# Recognition of DNA polymerase III subunit beta by a minibinder

The target was DNA polymerase III subunit beta from Hyphomicrobiales, possibly a single domain of it: MTTTSASLKPRSRAEVLDRLRSEADAVKALGVTSLYLFGSALRDEIGPASDVDVFVDYDPQGPFNAFDLVAAKRHLEEQLGVRVDLTTRRGLHPLIRAEVEKTALRVF

The starting design was a 69-residue minibinder: SKMSKEEVIDELKEMGKKIGKDVEDSVKEVKKILKEDKQKELADKLEKLLVTILGDEDLAKNLVKVLLQ

The predicted pose of the binder on its target:
Amino acid sequence: MTTTSASLKPRSRAEVLDRLRSEADAVKALGVTSLYLFGSALRDEIGPASDVDVFVDYDPQGPFNAFDLVAAKRHLEEQLGVRVDLTTRRGLHPLIRAEVEKTALRVF
Amino acid sequence: SKMSKEEVIDELKEMGKKIGKDVEDSVKEVKKILKEDKQKELADKLEKLLVTILGDEDLAKNLVKVLLQ
């Protein structure tokens, strides 16, 4: 990935995946056990106003909490240069959860 | 890169707006309680706000455990 300011917003699914994979260690250090890409970025339909949609798993018996989730979201937004819509598997809207779980791409 | 409690609450407000939830009054109340350092009251109000915005009860409960220690 280039570090120039001209490439801050990702333009493709491949760029989004590459940036997410590059952040795997930092995000795992916050307590995330797995991360999945879904939505328009997964479908390579990235428009000017698109957020990157991700959901994560964590150990619910461990210390990972809502502040950690927000920290992970902020970190990813800073590193990806785009708004990130980060939720957990349980936090997926009930109407879309089954379809998202079936079609999402596991990043790590 | 640890965010302040107020910064986290501001981010939660923005996340709520994105999903169409009117959480402004709840955010104001949580911020006021945070400034008054009322840990138990903060935990109760923040837990409700977190479940509303995040839809994940375990995330909210895990935070309450940390705040009440």

The site combined a helical face of the target, including A66, F67, L69, V70 and K73, with a loop running through Y58, P60, F64 and N65. Target D51, R83 and R90 offered charges nearby. Helices 1 and 3 of the binder covered the helical face, while helix 4 and the turn before it met the loop. All structures and binding outcomes described here came from computation, not measurement.

## Round 1: K61R

With K61R, predicted affinity stayed about level. Neither lysine nor arginine at this helix 4 position kept steady contact with the target, and the positive charge was conserved. A salt bridge between binder E11 and target R83 disappeared at no evident cost. The starting design remained the running best.

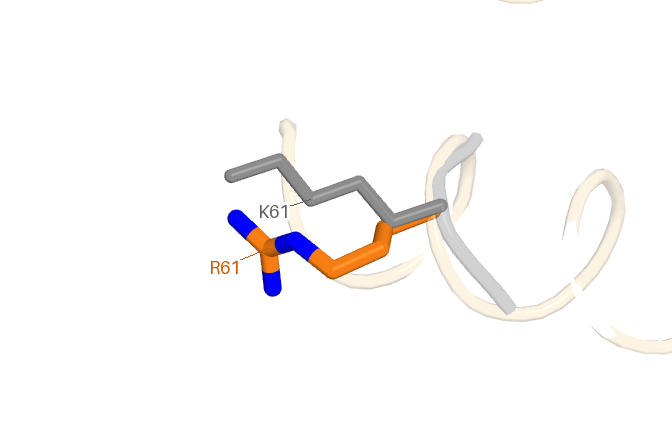
K61R with no target residue close enough to draw; close-ups show the old side chain in gray, the new one in orange and target residues in blue. Throughout, dashed lines are the polar contacts of just the one model drawn; only those that persist from model to model count as bonds in the text.

## Round 2: E7R and D56S

Together, E7R and D56S were predicted to be severely damaging, and the variant could not be placed reliably on the target. Binder E7 had made no lasting contact. D56, in the turn before helix 4, had hydrogen-bonded to target Y58 and T88 and rested against R90. A shorter, uncharged serine might not sustain that network, although the charge reversal at position 7 could also have contributed. Both were discarded.

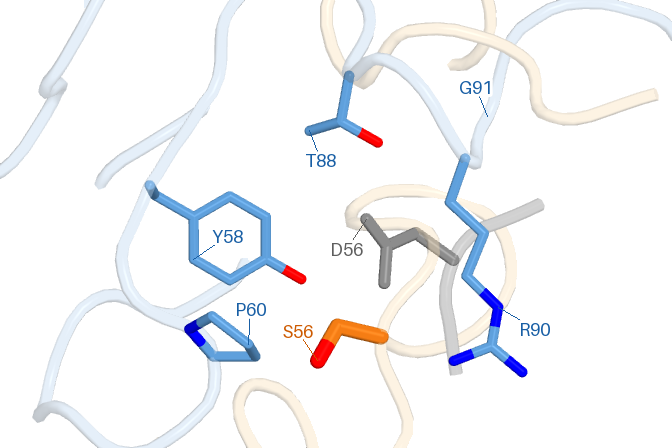
D56S overlaid on the earlier pose, with target Y58, T88 and R90.

## Round 3: L63Y

L63Y lowered predicted affinity and was not kept. The leucine in helix 4 had lain against target N65 and F67, and tyrosine added A66. Elsewhere, however, binder V8 lost target V70 and binder L46 lost target F67. The larger ring may have disturbed the fit of the surrounding helices.

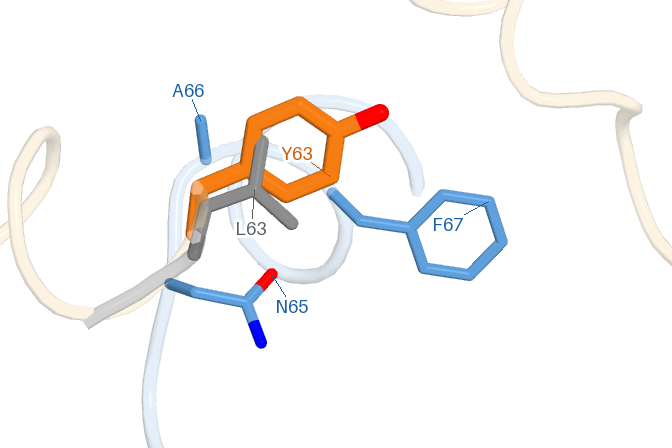
L63Y beside target N65, A66 and F67.

## Round 4: V8Y and L59W

When V8Y was combined with L59W, predicted affinity fell steeply, and no dependable binding arrangement emerged. Binder V8 had touched target F67 and V70 from helix 1. Binder L59, in helix 4, had nestled among target Y58, F64, N65, A66, L69 and T88, with its backbone hydrogen-bonded to Y58 and A66. Either aromatic replacement could have crowded the interface, and neither was retained.

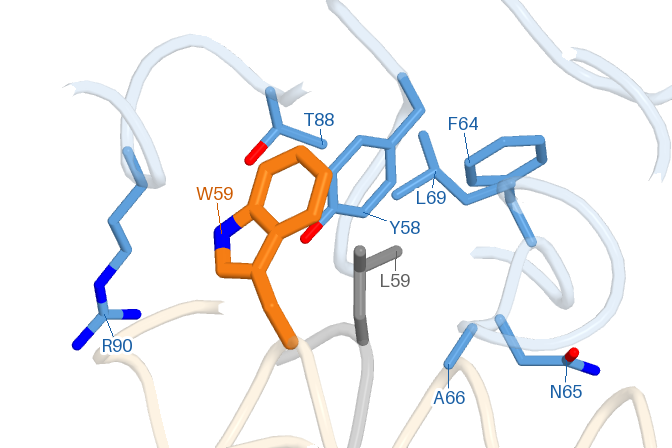
L59W overlaid on the earlier pose, among target Y58, F64, A66, L69 and T88.

## Round 5: E7Q and L54V

The pair E7Q and L54V was predicted to be damaging and was set aside. Binder position 7 stayed clear of the target. In helix 3, L54 had covered target A66 and L69, whereas valine only grazed A66, T87 and G91. Binder M3 and V8 also lost touch with target V70. The shortened side chain was the likelier cause, though this round could not separate the mutations.

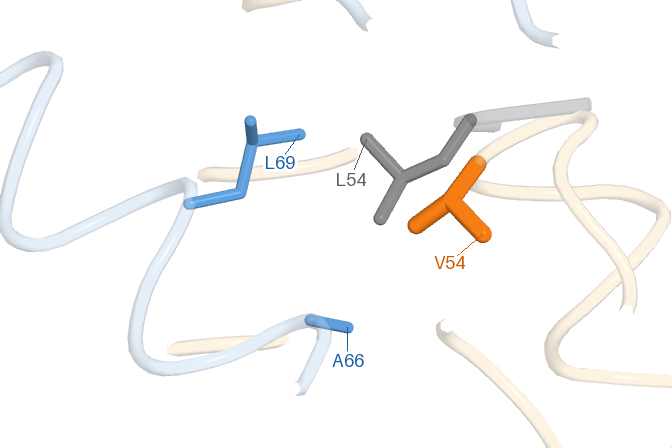
L54V with target A66 and L69.

## Round 6: K18Y

Predicted affinity fell with K18Y. The lysine in helix 1 had formed a salt bridge with target D51, which neutral tyrosine exchanged for contact with target K73. Further along the binder, M3 left target V70 and R74. The new contact apparently did not repay the lost charge pairing, and the lysine stayed.

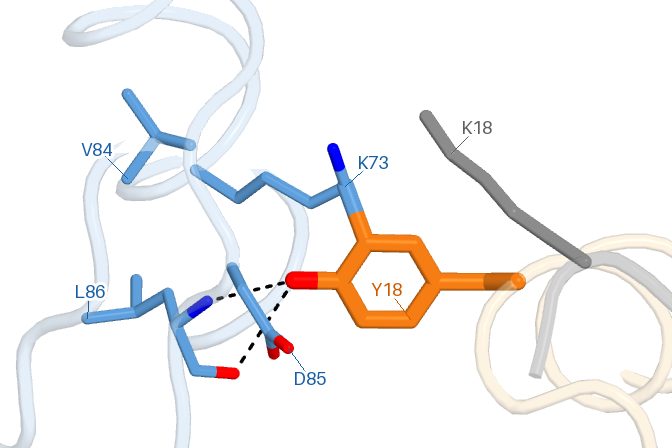
K18Y with the earlier binder overlaid on the new pose, near target K73, D85 and L86.

## Round 7: L59F

On its own, L59F caused a large drop in predicted affinity, leaving the binder without a credible pose. Phenylalanine preserved hydrophobicity, so shape was the probable difficulty. A broad, rigid ring might not fit between target Y58, F64 and L69 while letting the binder's backbone keep its hydrogen bonds. This also suggested that L59W could have been enough to explain round 4. The mutation was rejected.

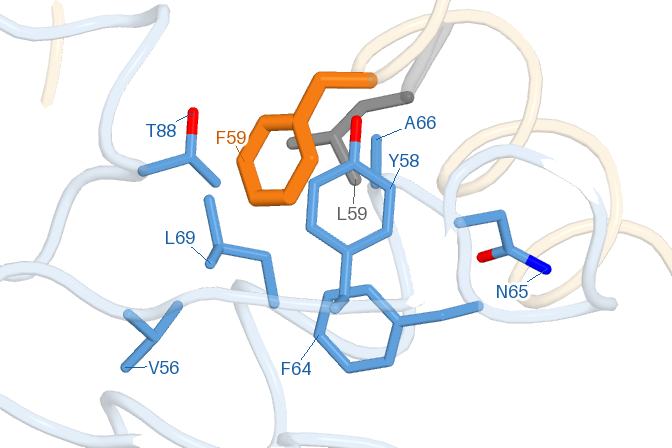
L59F overlaid on the earlier pose, among target Y58, F64, A66 and L69.

## Round 8: M3L

M3L was predicted to be tolerated, with no clear gain. In the binder's N-terminal loop, leucine met target V70 and R74 just as methionine had. One medium-sized nonpolar side chain seemed able to stand in for the other, and the running best was unchanged.

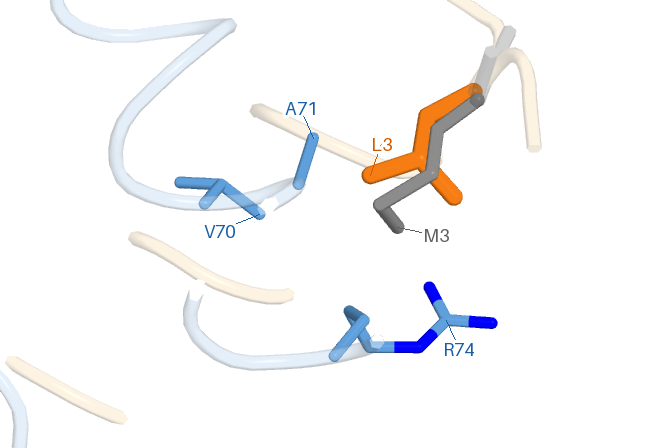
M3L near target V70, A71 and R74.

## Round 9: L54V

Tested alone, L54V was predicted to be strongly damaging. Valine still touched target A66 but no longer reached L69. As in round 5, binder M3 and V8 lost target V70, while E11 and M15 gained target F67. Leucine's extra length probably helped seat the helices, so it was retained. The contacts did not explain why the penalty had been milder alongside E7Q.

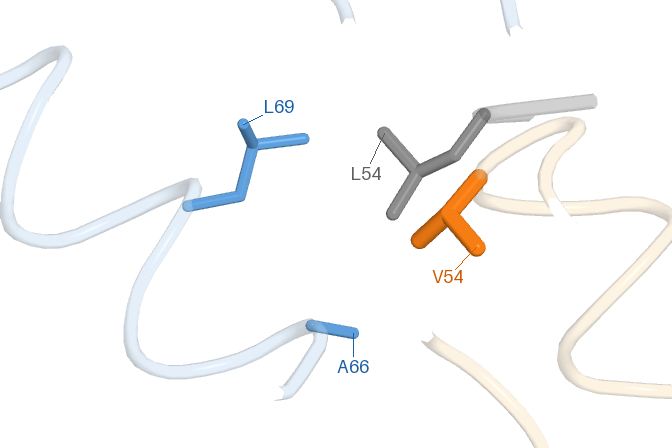
L54V beside target A66 and L69.

## Round 10: E11K

After E11K, predicted affinity declined. The glutamate in helix 1 had leaned on target V70 and formed salt bridges with target K73 and R83, despite the like charge of nearby E77. Lysine held no steady contact, and binder M3 and V8 lost contacts too. Attraction to the target's basic residues seemed to outweigh repulsion from E77, and the reversal was dropped.

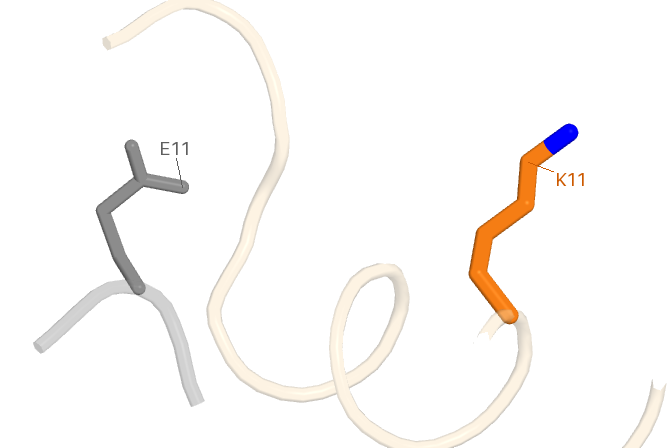
E11K with the earlier binder overlaid on the new pose and no target residue close enough to draw.

## Round 11: L59R

L59R sent predicted affinity sharply down, and the variant found no convincing position on the target. Arginine brought a long, charged side chain to a largely nonpolar pocket, where it would be costly to bury. With the aromatic variants, this suggested that binder position 59 needed both compactness and hydrophobicity. Leucine stayed.

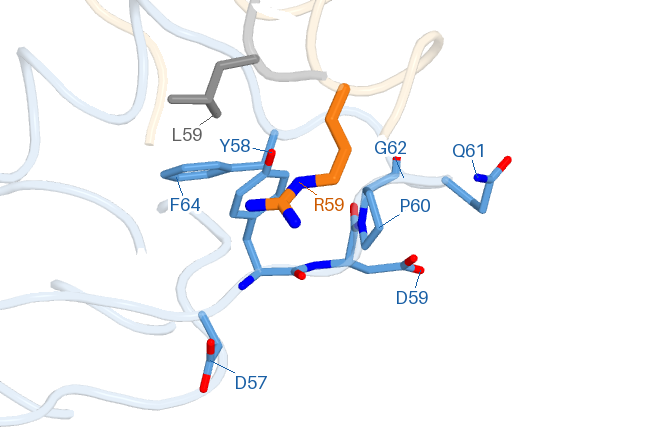
L59R overlaid on the earlier pose, near target Y58, D59, P60 and F64.

## Round 12: L63F

A large fall in predicted affinity followed L63F, which was discarded. Like tyrosine, phenylalanine touched target N65, A66 and F67. Helix 1 contacts were rearranged: binder M15 gained target L69 and L86, but V8 lost target V70, and the salt bridges from binder K18 to target D51 and binder E11 to target R83 broke. Since phenylalanine lacks a hydroxyl, the ring itself was the likely trouble in both variants.

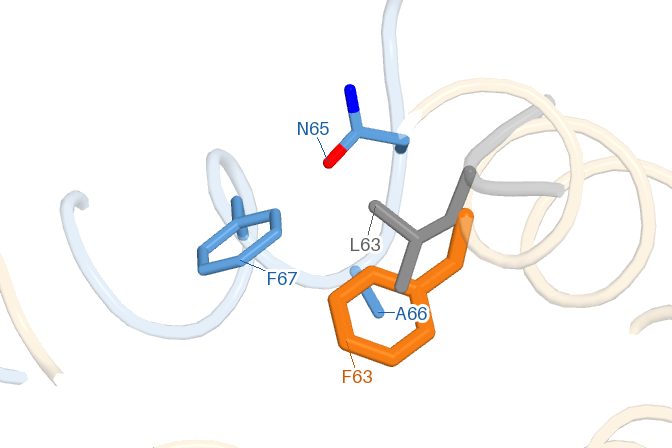
L63F beside target N65, A66 and F67.

## Round 13: M3Y

M3Y left predicted affinity essentially unchanged. Tyrosine kept target R74 and traded V70 for A71, while binder L46 and L54 lost target F67 and A66, respectively. The terminal loop presumably had room to accommodate a ring. With nothing gained, the starting design remained the running best.

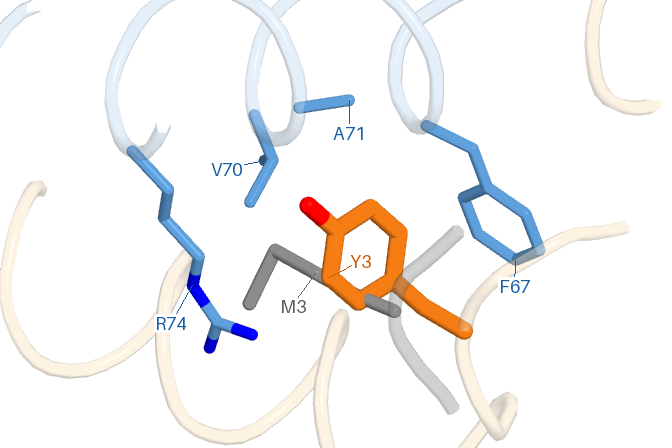
M3Y near target F67, V70, A71 and R74.

## Round 14: E6L and I19Q

With E6L and I19Q together, predicted affinity rose. Neither helix 1 position made steady contact with the target before or after, and binder E11 lost its salt bridge to target R83, so the contacts did not explain the gain. An indirect effect on the helix was possible, but neither mutation could be credited alone. Both entered the new running best.

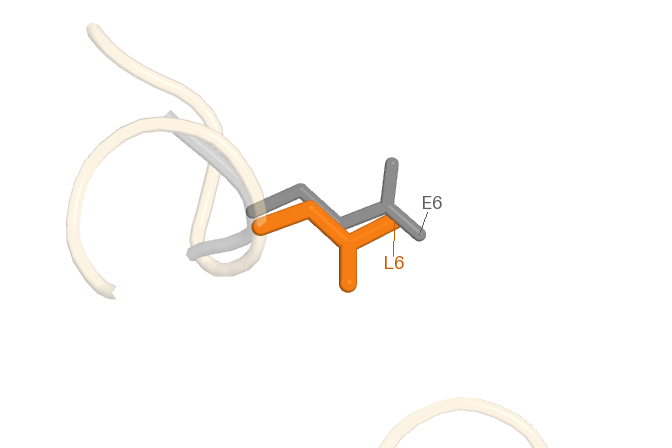
E6L with no target residue close enough to draw.

## Round 15: K18R

K18R was predicted to be advantageous and was carried forward. In the running best, binder K18 had paired with target D51 and D85. Arginine kept the D51 salt bridge, gave up D85 and settled against target R83. Flat guanidinium groups can stack despite their like charges, which may have helped here. Unlike tyrosine in round 6, arginine found a new contact while preserving the positive charge.

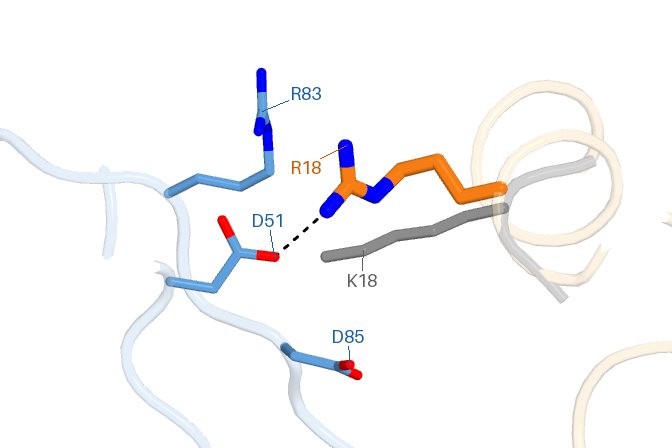
K18R with target D51, R83 and D85.

## Round 16: L63D

L63D reduced predicted affinity relative to the new running best. Aspartate stayed against target N65 and hydrogen-bonded to the backbone of A66, but lost F67. That bond apparently could not replace the nonpolar contact. Alongside the aromatic variants, this pointed to a need for a medium-sized aliphatic side chain, and binder L63 was kept.

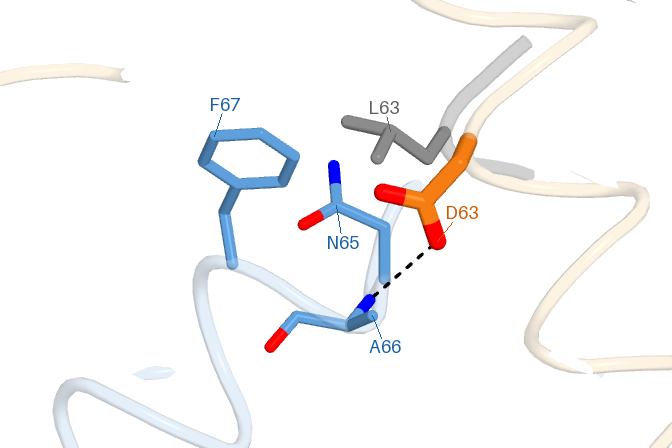
L63D beside target N65, A66 and F67.

## Round 17: V8L

V8L raised predicted affinity and joined the running best. Leucine preserved valine's contacts with target F67 and V70 and extended to A66. Binder M3 gained target F67, while binder K5, L12 and L54 lost F67, V70 and A66, respectively. A slightly longer side chain probably filled this nonpolar patch better, and leucine is also better suited to a helix than valine.

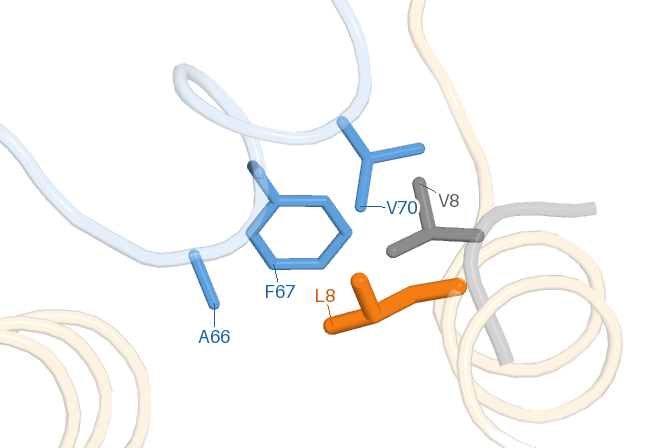
V8L with target A66, F67 and V70.

## Round 18: E24D and D37G

The combination of E24D and D37G was predicted to be tolerated but brought no advantage. Binder position 24, in helix 2, and position 37, in a loop, made no steady target contact in either form. The salt bridge from binder R18 to target D51 lapsed without a clear penalty, a caution against resting too much on one modelled contact. Neither mutation was adopted.

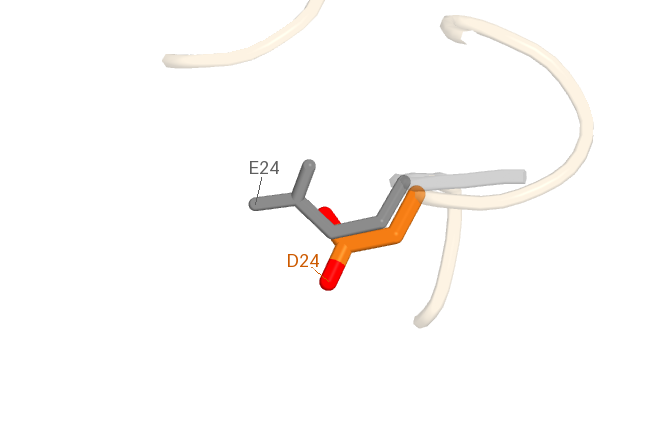
E24D with no target residue close enough to draw.

## What the target wanted from a binder

The best design overall came from round 17 and carried E6L, V8L, K18R and I19Q. Its predicted affinity was far above that of the start, and its interface was modelled with confidence.

Its sequence was: SKMSKLELIDELKEMGKRQGKDVEDSVKEVKKILKEDKQKELADKLEKLLVTILGDEDLAKNLVKVLLQ

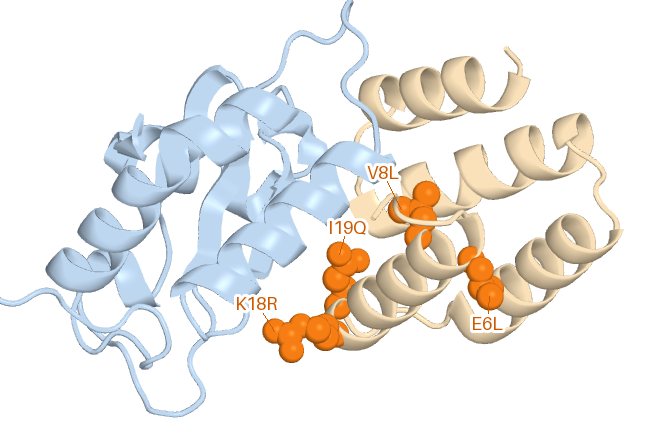
The final complex, with the target in pale blue, the binder in pale orange and side chains that differ from the start as orange spheres.

The predictions favored leucines at binder positions 8, 54, 59 and 63, covering the target surface around F64, A66, F67, L69 and V70. Position 3 was more permissive, accepting methionine, leucine or tyrosine. Away from the interface, L6 and Q19 were favored as a pair, for reasons that remained unclear.

Around the nonpolar center, the predictions favored glutamate at binder position 11, facing target K73, and a positive charge at position 18, preferably arginine, near target D51 and R83. The best model also kept binder D56 hydrogen-bonded to target Y58 and T88, binder E57 and D58 paired with target R90, and binder N62 bonded to the backbone of the target's loop, although none was tested alone.

The changes to avoid, by these predictions, were rings or charges in place of binder L59 or L63, shortening L54 to valine, reversing the charge of E11 and giving up the positive charge at position 18.